# Nanobody edits against a Veillonellaceae S23 ribosomal protein

The target is an S23 ribosomal protein from Veillonellaceae, or possibly one domain of it.

Target sequence: MNYRRMIVWQKAMQLIDMTYDVVWRLPSEELYALSSQMRRAVVSIASNIAEGTGRGTDKDLRHFMTIARGSATELETQFLICLRLHYMTAEEIRPCMLLLDEIRRMLTILSIRGKA

Starting nanobody, numbered sequentially rather than by an antibody scheme: QVQLQESGGGLVQAGGSLRLSCAASGGTISSYSMGWFRQAPGKEREFVAASSRYTGLGYYADSVRGRFTISRDNAKNTVYLEMNSLKPEDTAVYYCAATLAKSRGLLYPENYAFWGQGTQVTVSS

Backbone model:
Amino acid sequence: MNYRRMIVWQKAMQLIDMTYDVVWRLPSEELYALSSQMRRAVVSIASNIAEGTGRGTDKDLRHFMTIARGSATELETQFLICLRLHYMTAEEIRPCMLLLDEIRRMLTILSIRGKA
Amino acid sequence: QVQLQESGGGLVQAGGSLRLSCAASGGTISSYSMGWFRQAPGKEREFVAASSRYTGLGYYADSVRGRFTISRDNAKNTVYLEMNSLKPEDTAVYYCAATLAKSRGLLYPENYAFWGQGTQVTVSS
Repeated sequence: MNYRRMIVWQKAMQLIDMTYDVVWRLPSEELYALSSQMRRAVVSIASNIAEGTGRGTDKDLRHFMTIARGSATELETQFLICLRLHYMTAEEIRPCMLLLDEIRRMLTILSIRGKA
Repeated sequence: QVQLQESGGGLVQAGGSLRLSCAASGGTISSYSMGWFRQAPGKEREFVAASSRYTGLGYYADSVRGRFTISRDNAKNTVYLEMNSLKPEDTAVYYCAATLAKSRGLLYPENYAFWGQGTQVTVSS
């Protein structure tokens, strides 16, 4: 399975670009805190999608899609922290939240693929 | 290739406001991160503001943060720079530019491939 052709992977890469925009807006005191955590979480989404396809079984695919979905939930919380701390407005984070929700729905489908 | 044309410059009193426009043709602004730069006589071209193609978020030089706002109107294929509380040190030729660069690359004029001809802003004391 070529992960580069998967829509969910392509959208995760798009989310990386968007998340890095957001972390650039964060105050410098967050550099080694929230900013670092958000970068790690978004990279983990894309990395785990790719890892799941590289193993060659449906069981491994489901396992890594579940891990990627966990990272997506972590990142969602981190965007909400940005809103709560007034680093971003609801309008400013909405595009990230919509894309993240779309990715999470796709990961949910893939996490049960092949279970019959 | 995208072509950019600025308008809206002029003479204004200190404390006043101006809105600059950057109309694009031959391409769509949604394909690019868009930036505003300025150059005073005898000085290097400096970053003013940018809007990311990925999020639409605005980024600002410290000297203009809180006073200037960058925005886009994709339907009009136009980028704006709303300038408030203008100071004499804001006097410069303002340039609109387009880039495919990401994140911190938006700060650097050498990463911008397409430029407008500039519009003069003069702020009198």

All structures and changes in binding described here are computer predictions, not laboratory measurements.

## CDR2 and CDR3 against the target helices

What happens when the nanobody takes L57R and R104L together? It is predicted to bind more weakly than the starting design, which remains the template, the best design so far. In the template, L57 of CDR2 lies against target D21, V22, R25, M88 and E92, while R104 of CDR3 rests on target W24. The variant cannot be placed reliably on the target, so its contacts are unknown, and neither edit can be singled out.

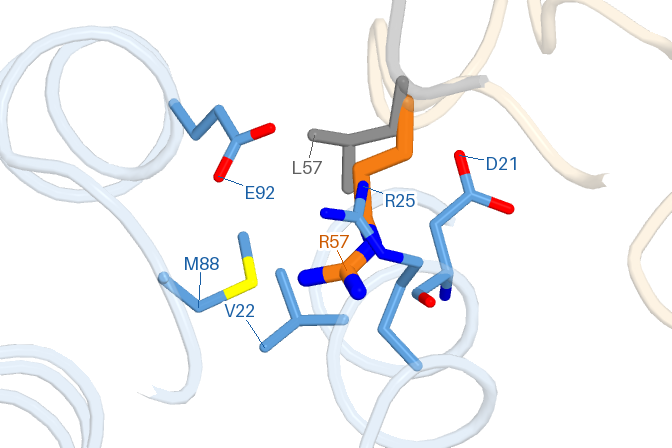
L57R, overlaid on the earlier design's pose, is shown by target D21, V22, R25, M88 and E92, with the old side chain gray, the new one orange and target residues blue. Only one of the repeated predictions is pictured each time, with dashes for its possible hydrogen bonds; some don't hold up in repeat predictions, and the text doesn't count them.

How does Y59H in CDR2 fare? Predicted binding is tighter, and this variant becomes the template. Tyrosine packs against target W24 and R25 and hydrogen-bonds to the backbone of target D21. Histidine keeps the packing without that bond. The smaller ring may fit more comfortably, but these contacts alone do not explain the gain.

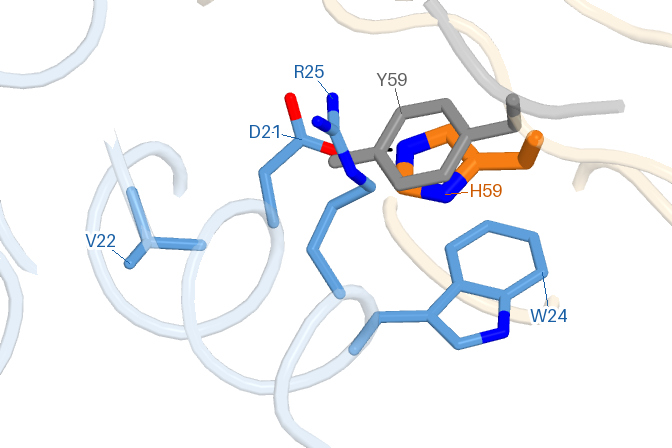
Y59H is shown with target D21, V22, W24 and R25.

What does S103F do in CDR3? Predicted binding is about the same, so the edit is not kept. Serine only grazes target Y20 and W24, whereas phenylalanine packs against both and against target D21. Meanwhile, binder L57 loses contact with target V22, binder K102 with target D17, and binder L106 with target W24. These losses may cancel what the ring adds.

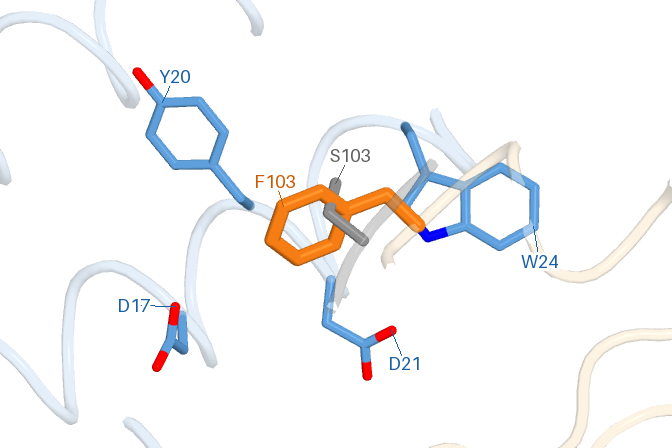
S103F is shown with target D17, Y20, D21 and W24.

What follows from K102V, next door in CDR3? The variant is predicted to bind more tightly and takes over as the template. Lysine packs against target D17 and forms a salt bridge with it. Valine retains only the packing, and binder Y54 now reaches target Q14. Surface salt bridges often contribute little, because water competes for both charges, and a compact side chain may let the neighboring loop settle better.

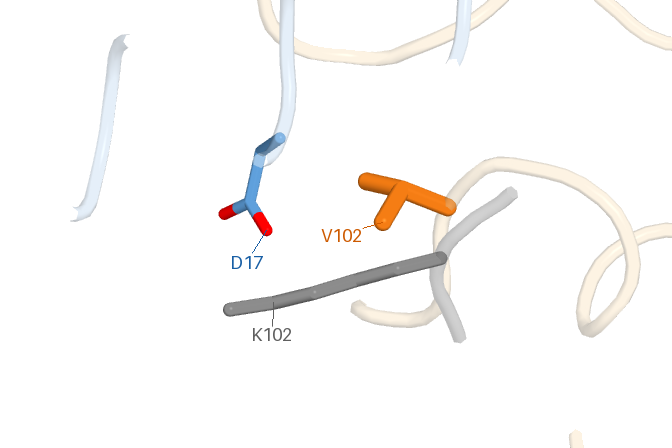
K102V is shown with target D17.

## CDR2 around target D21

How does the template respond to T55Y? It is predicted to bind much more weakly, and T55 stays. Threonine touches target M18 and D21 and hydrogen-bonds to D21. Tyrosine keeps M18 and extends to target V22, E92, P95 and C96, but gives up D21. Binder V102 picks up contact with D21, while binder L57 loses target D21 and M88, and binder R104 loses target W24. The large ring probably shifts the interface and costs a useful hydrogen bond.

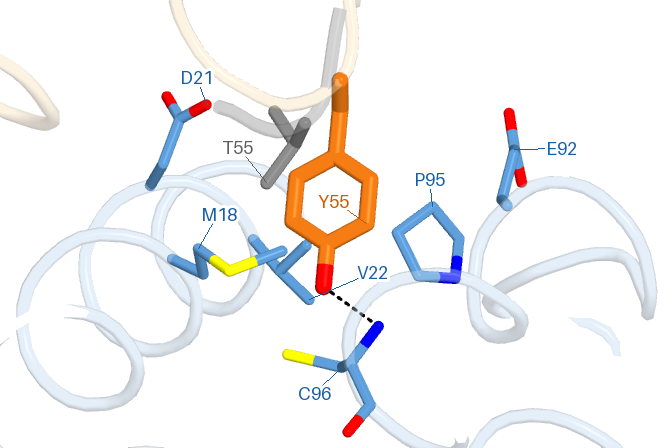
T55Y is shown with target M18, D21, V22, E92, P95 and C96.

What does H59Y do on the current template? Weaker binding is predicted, so histidine remains. By this step, H59 hydrogen-bonds to target D21 and packs against it, as well as against target W24 and R25. Tyrosine keeps the W24 and R25 packing but bonds to the backbone of D21, and binder L106 slips off W24. Both comparisons at this position favor histidine, perhaps because its shorter ring fits closer to D21.

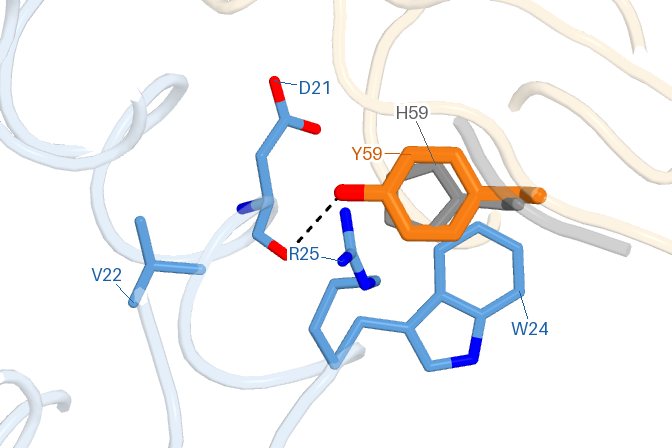
H59Y is shown with target D21, V22, W24 and R25.

What is the effect of S52R? Predicted binding falls sharply, and the edit is discarded. The template's serine hydrogen-bonds to target D21. Arginine could in principle pair with that acid, but no dependable pose emerges for the variant. A plausible reading is that the site has room for a small hydroxyl-bearing side chain and not for a long one.

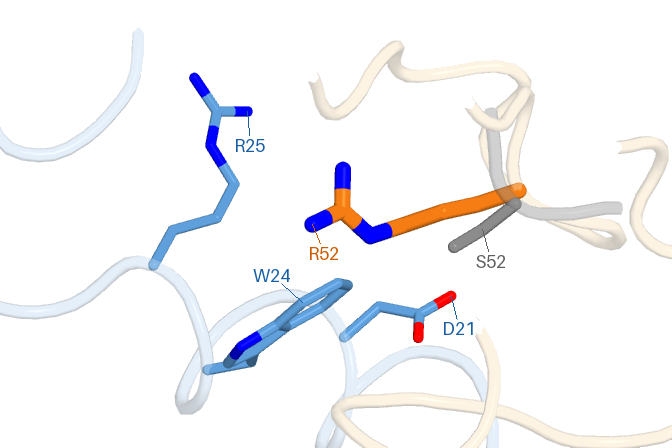
S52R is shown with target D21, W24 and R25.

## CDR3 at target W24

What comes of R104D? This variant is predicted to bind much more weakly, so R104 is retained. Arginine lies against target W24, where its long chain and flat, positive tip suit an aromatic ring. Aspartate is short and negative and offers neither feature. That may account for the loss, although the variant's placement is too uncertain to show it. Leucine at this position was tried only alongside L57R, so it provides no separate test.

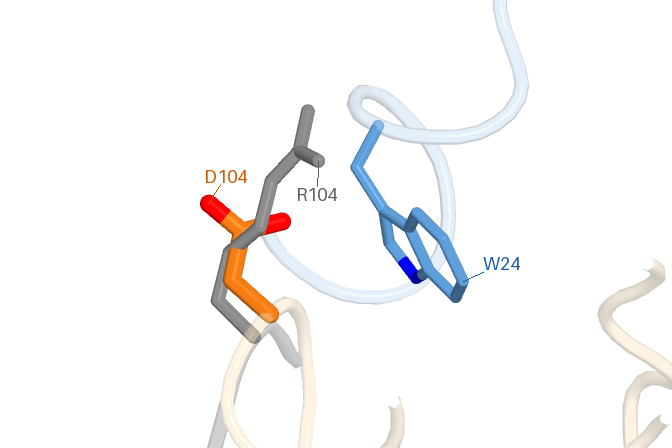
R104D is shown with target W24.

## The patch around target D17

How do Y54D in CDR2 and V102S in CDR3 behave as a pair? Together they are predicted to bind more weakly, and neither is kept. Binder Y54 covers target Q14, D17 and M18. Aspartate gives up that packing and puts a negative charge close to D17, while serine at 102 still touches D17, as valine does. Repulsion and lost packing are plausible causes, but the step does not separate the two edits.

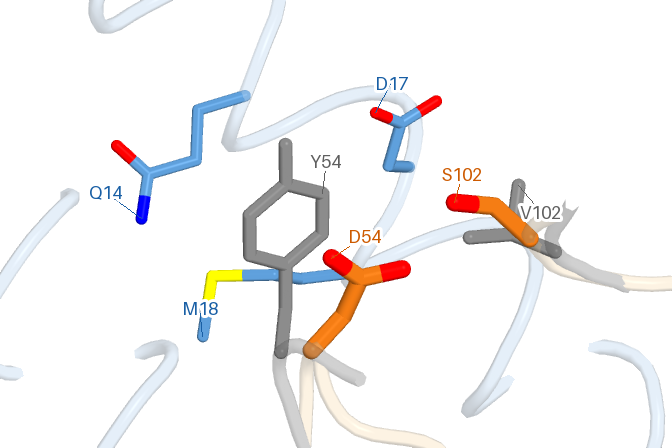
Y54D and V102S are shown with target Q14, D17 and M18.

What about Y54R? Much weaker binding is predicted, and the template stands. Arginine packs against target D17 and forms a salt bridge with it, but abandons the tyrosine's contacts with target Q14 and M18. Binder H59 also loses its hydrogen bond to target D21. The charge pair apparently cannot make up for these losses.

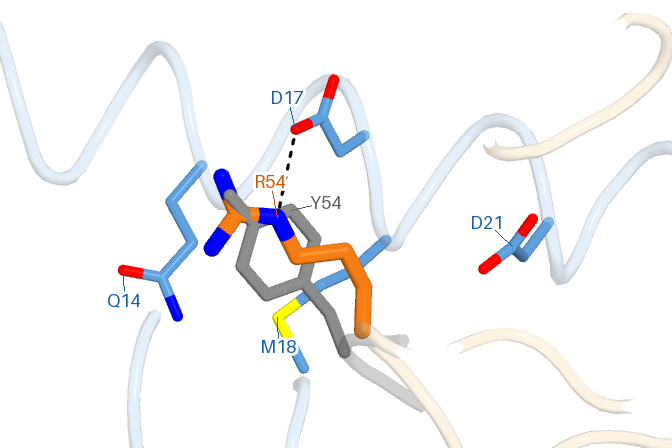
Y54R is shown with target Q14, D17, M18 and D21.

Where does Y54V leave the design? Predicted binding is essentially unchanged, and tyrosine stays in the template. Valine keeps target D17 and M18 and trades target Q14 for D21. Taken together, the variants at 54 suggest that uncharged packing on M18 matters more than an aromatic ring.

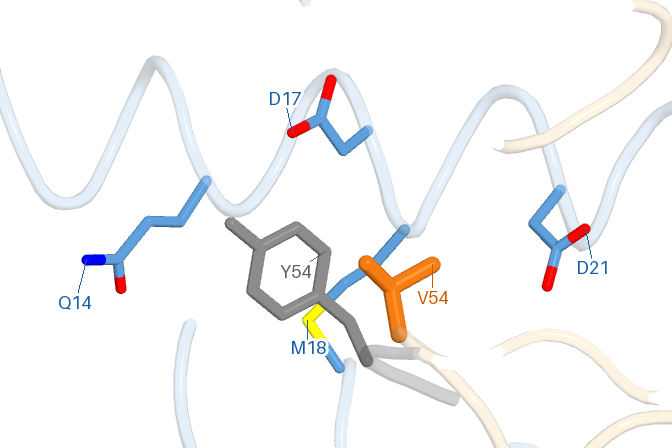
Y54V is shown with target Q14, D17, M18 and D21.

## CDR2 between target V22 and E92

What does L57H bring? The nanobody is predicted to bind much more weakly, so leucine is kept. L57 sits among target V22 and M88, both nonpolar, and the charged D21, R25 and E92. The histidine variant has no trustworthy pose to compare. Its flat, polar ring may be a poor match for the space that leucine fills.

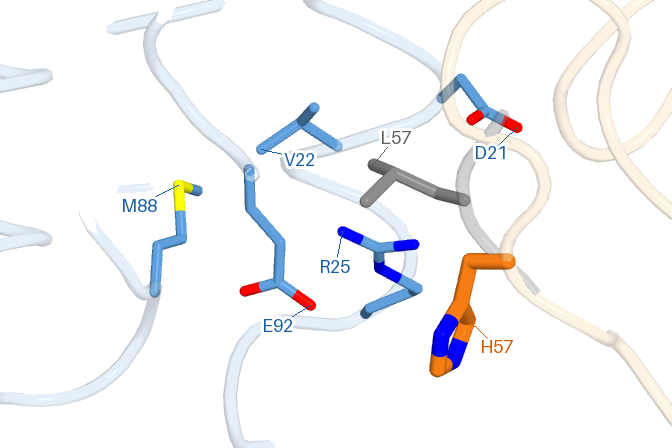
L57H is shown with target D21, V22, R25, M88 and E92.

And how does L57Y compare with the template? It is predicted to bind more weakly and is set aside. Tyrosine touches the same target residues as leucine and adds a hydrogen bond to the backbone of target E92, but binder L106 loses target W24. The local contacts do not explain the decline, though the extra bulk may disturb how CDR3 sits.

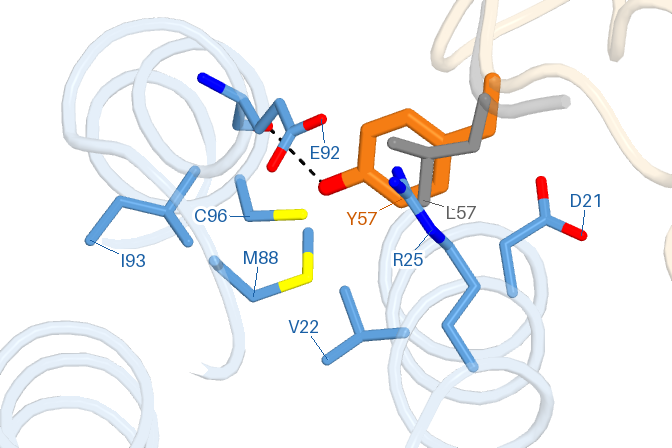
L57Y is shown with target D21, V22, R25, M88, E92, I93 and C96.

## The CDR3 aromatic patch and the CDR2 site by target M88

What is the result of S103Y? Tighter binding is predicted, making this the new template. Serine merely brushes target Y20, D21 and W24. Tyrosine packs against the aromatic Y20 and W24, although binder L106 loses its hold on W24. Phenylalanine made little difference here, so the hydroxyl may help the ring sit well at a partly exposed site. However, that earlier template still carried K102, and the difference could lie in the surroundings.

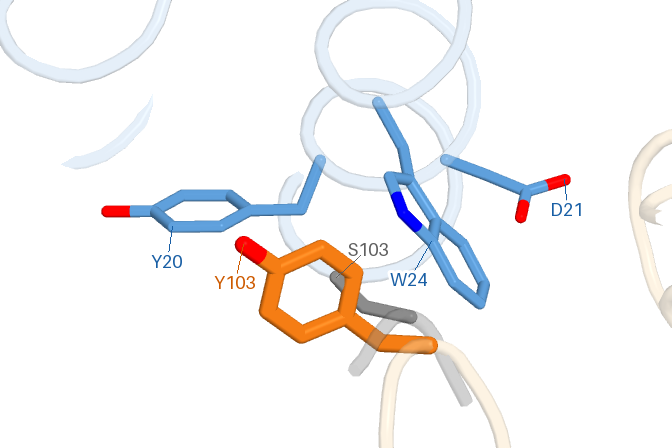
S103Y is shown with target Y20, D21 and W24.

What do G105D and L106I do together in CDR3? The pair is predicted to bind more tightly, and both edits enter the template. Position 105 makes no consistent target contact as either glycine or aspartate. At 106, leucine only skims target W24, while isoleucine packs against it. The restored packing may help, as may a less flexible loop without glycine, but neither edit is tested alone.

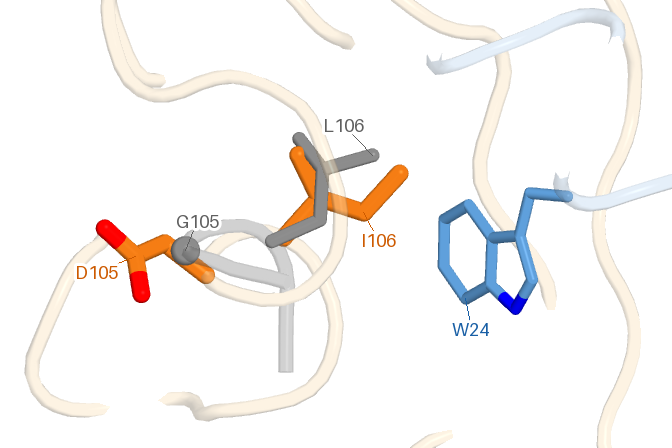
G105D and L106I are shown with target W24.

How does L57V in CDR2 turn out? It is predicted to bind much more weakly, and L57 is retained. In this template, leucine contacts target D21, V22, M88 and E92. Valine touches only target R25 and E92, and binder T55 loses its packing on D21. Valine seems too short to reach the nonpolar V22 and M88. Since histidine and tyrosine also fall short in the predictions, the site appears to select for leucine's size and shape.

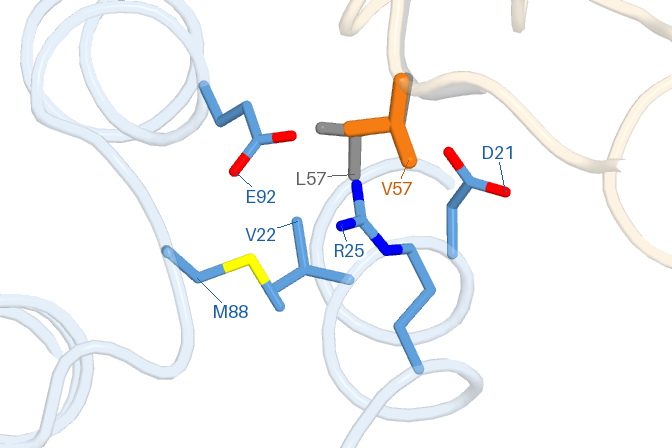
L57V is shown with target D21, V22, R25, M88 and E92.

## What the target wants from a binder

The best design carries Y59H, K102V, S103Y, G105D and L106I. It is predicted to bind much more tightly than the starting nanobody, with moderate confidence in the modelled interface.

Final sequence: QVQLQESGGGLVQAGGSLRLSCAASGGTISSYSMGWFRQAPGKEREFVAASSRYTGLGHYADSVRGRFTISRDNAKNTVYLEMNSLKPEDTAVYYCAATLAVYRDILYPENYAFWGQGTQVTVSS

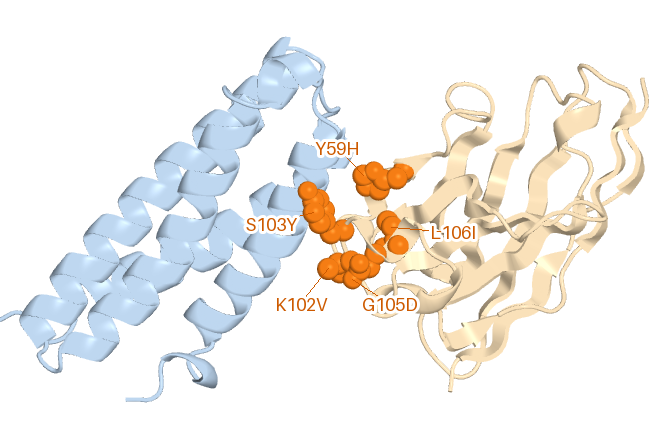
The final complex is shown with the target pale blue, the binder pale orange and the side chains that differ from the start as orange spheres.

The predictions favor compact polar side chains around target D21, which takes hydrogen bonds from binder S52, T55 and H59. Nearby, the backbone of binder G58 bonds to target R25. Binder position 57 does best with leucine, reaching target V22 and M88. Position 54 suits an uncharged residue, tyrosine or valine, that covers target M18, and position 102 prefers valine to lysine beside target D17.

Target W24 is the other center of the modelled interface, surrounded by binder H59, Y103, R104, I106 and L107. The predictions favor aromatic and long or branched side chains here, with Y103 also meeting target Y20. The I106 preference rests on a paired edit with D105.

They argue against bulky replacements at binder positions 52 and 55, shortening L57 or replacing it with a ring, charge at 54, and aspartate at 104. Salt bridges to target D17 are not worth pursuing for their own sake, and added contacts tend to disappoint when they displace the hydrogen bonds and packing already in place.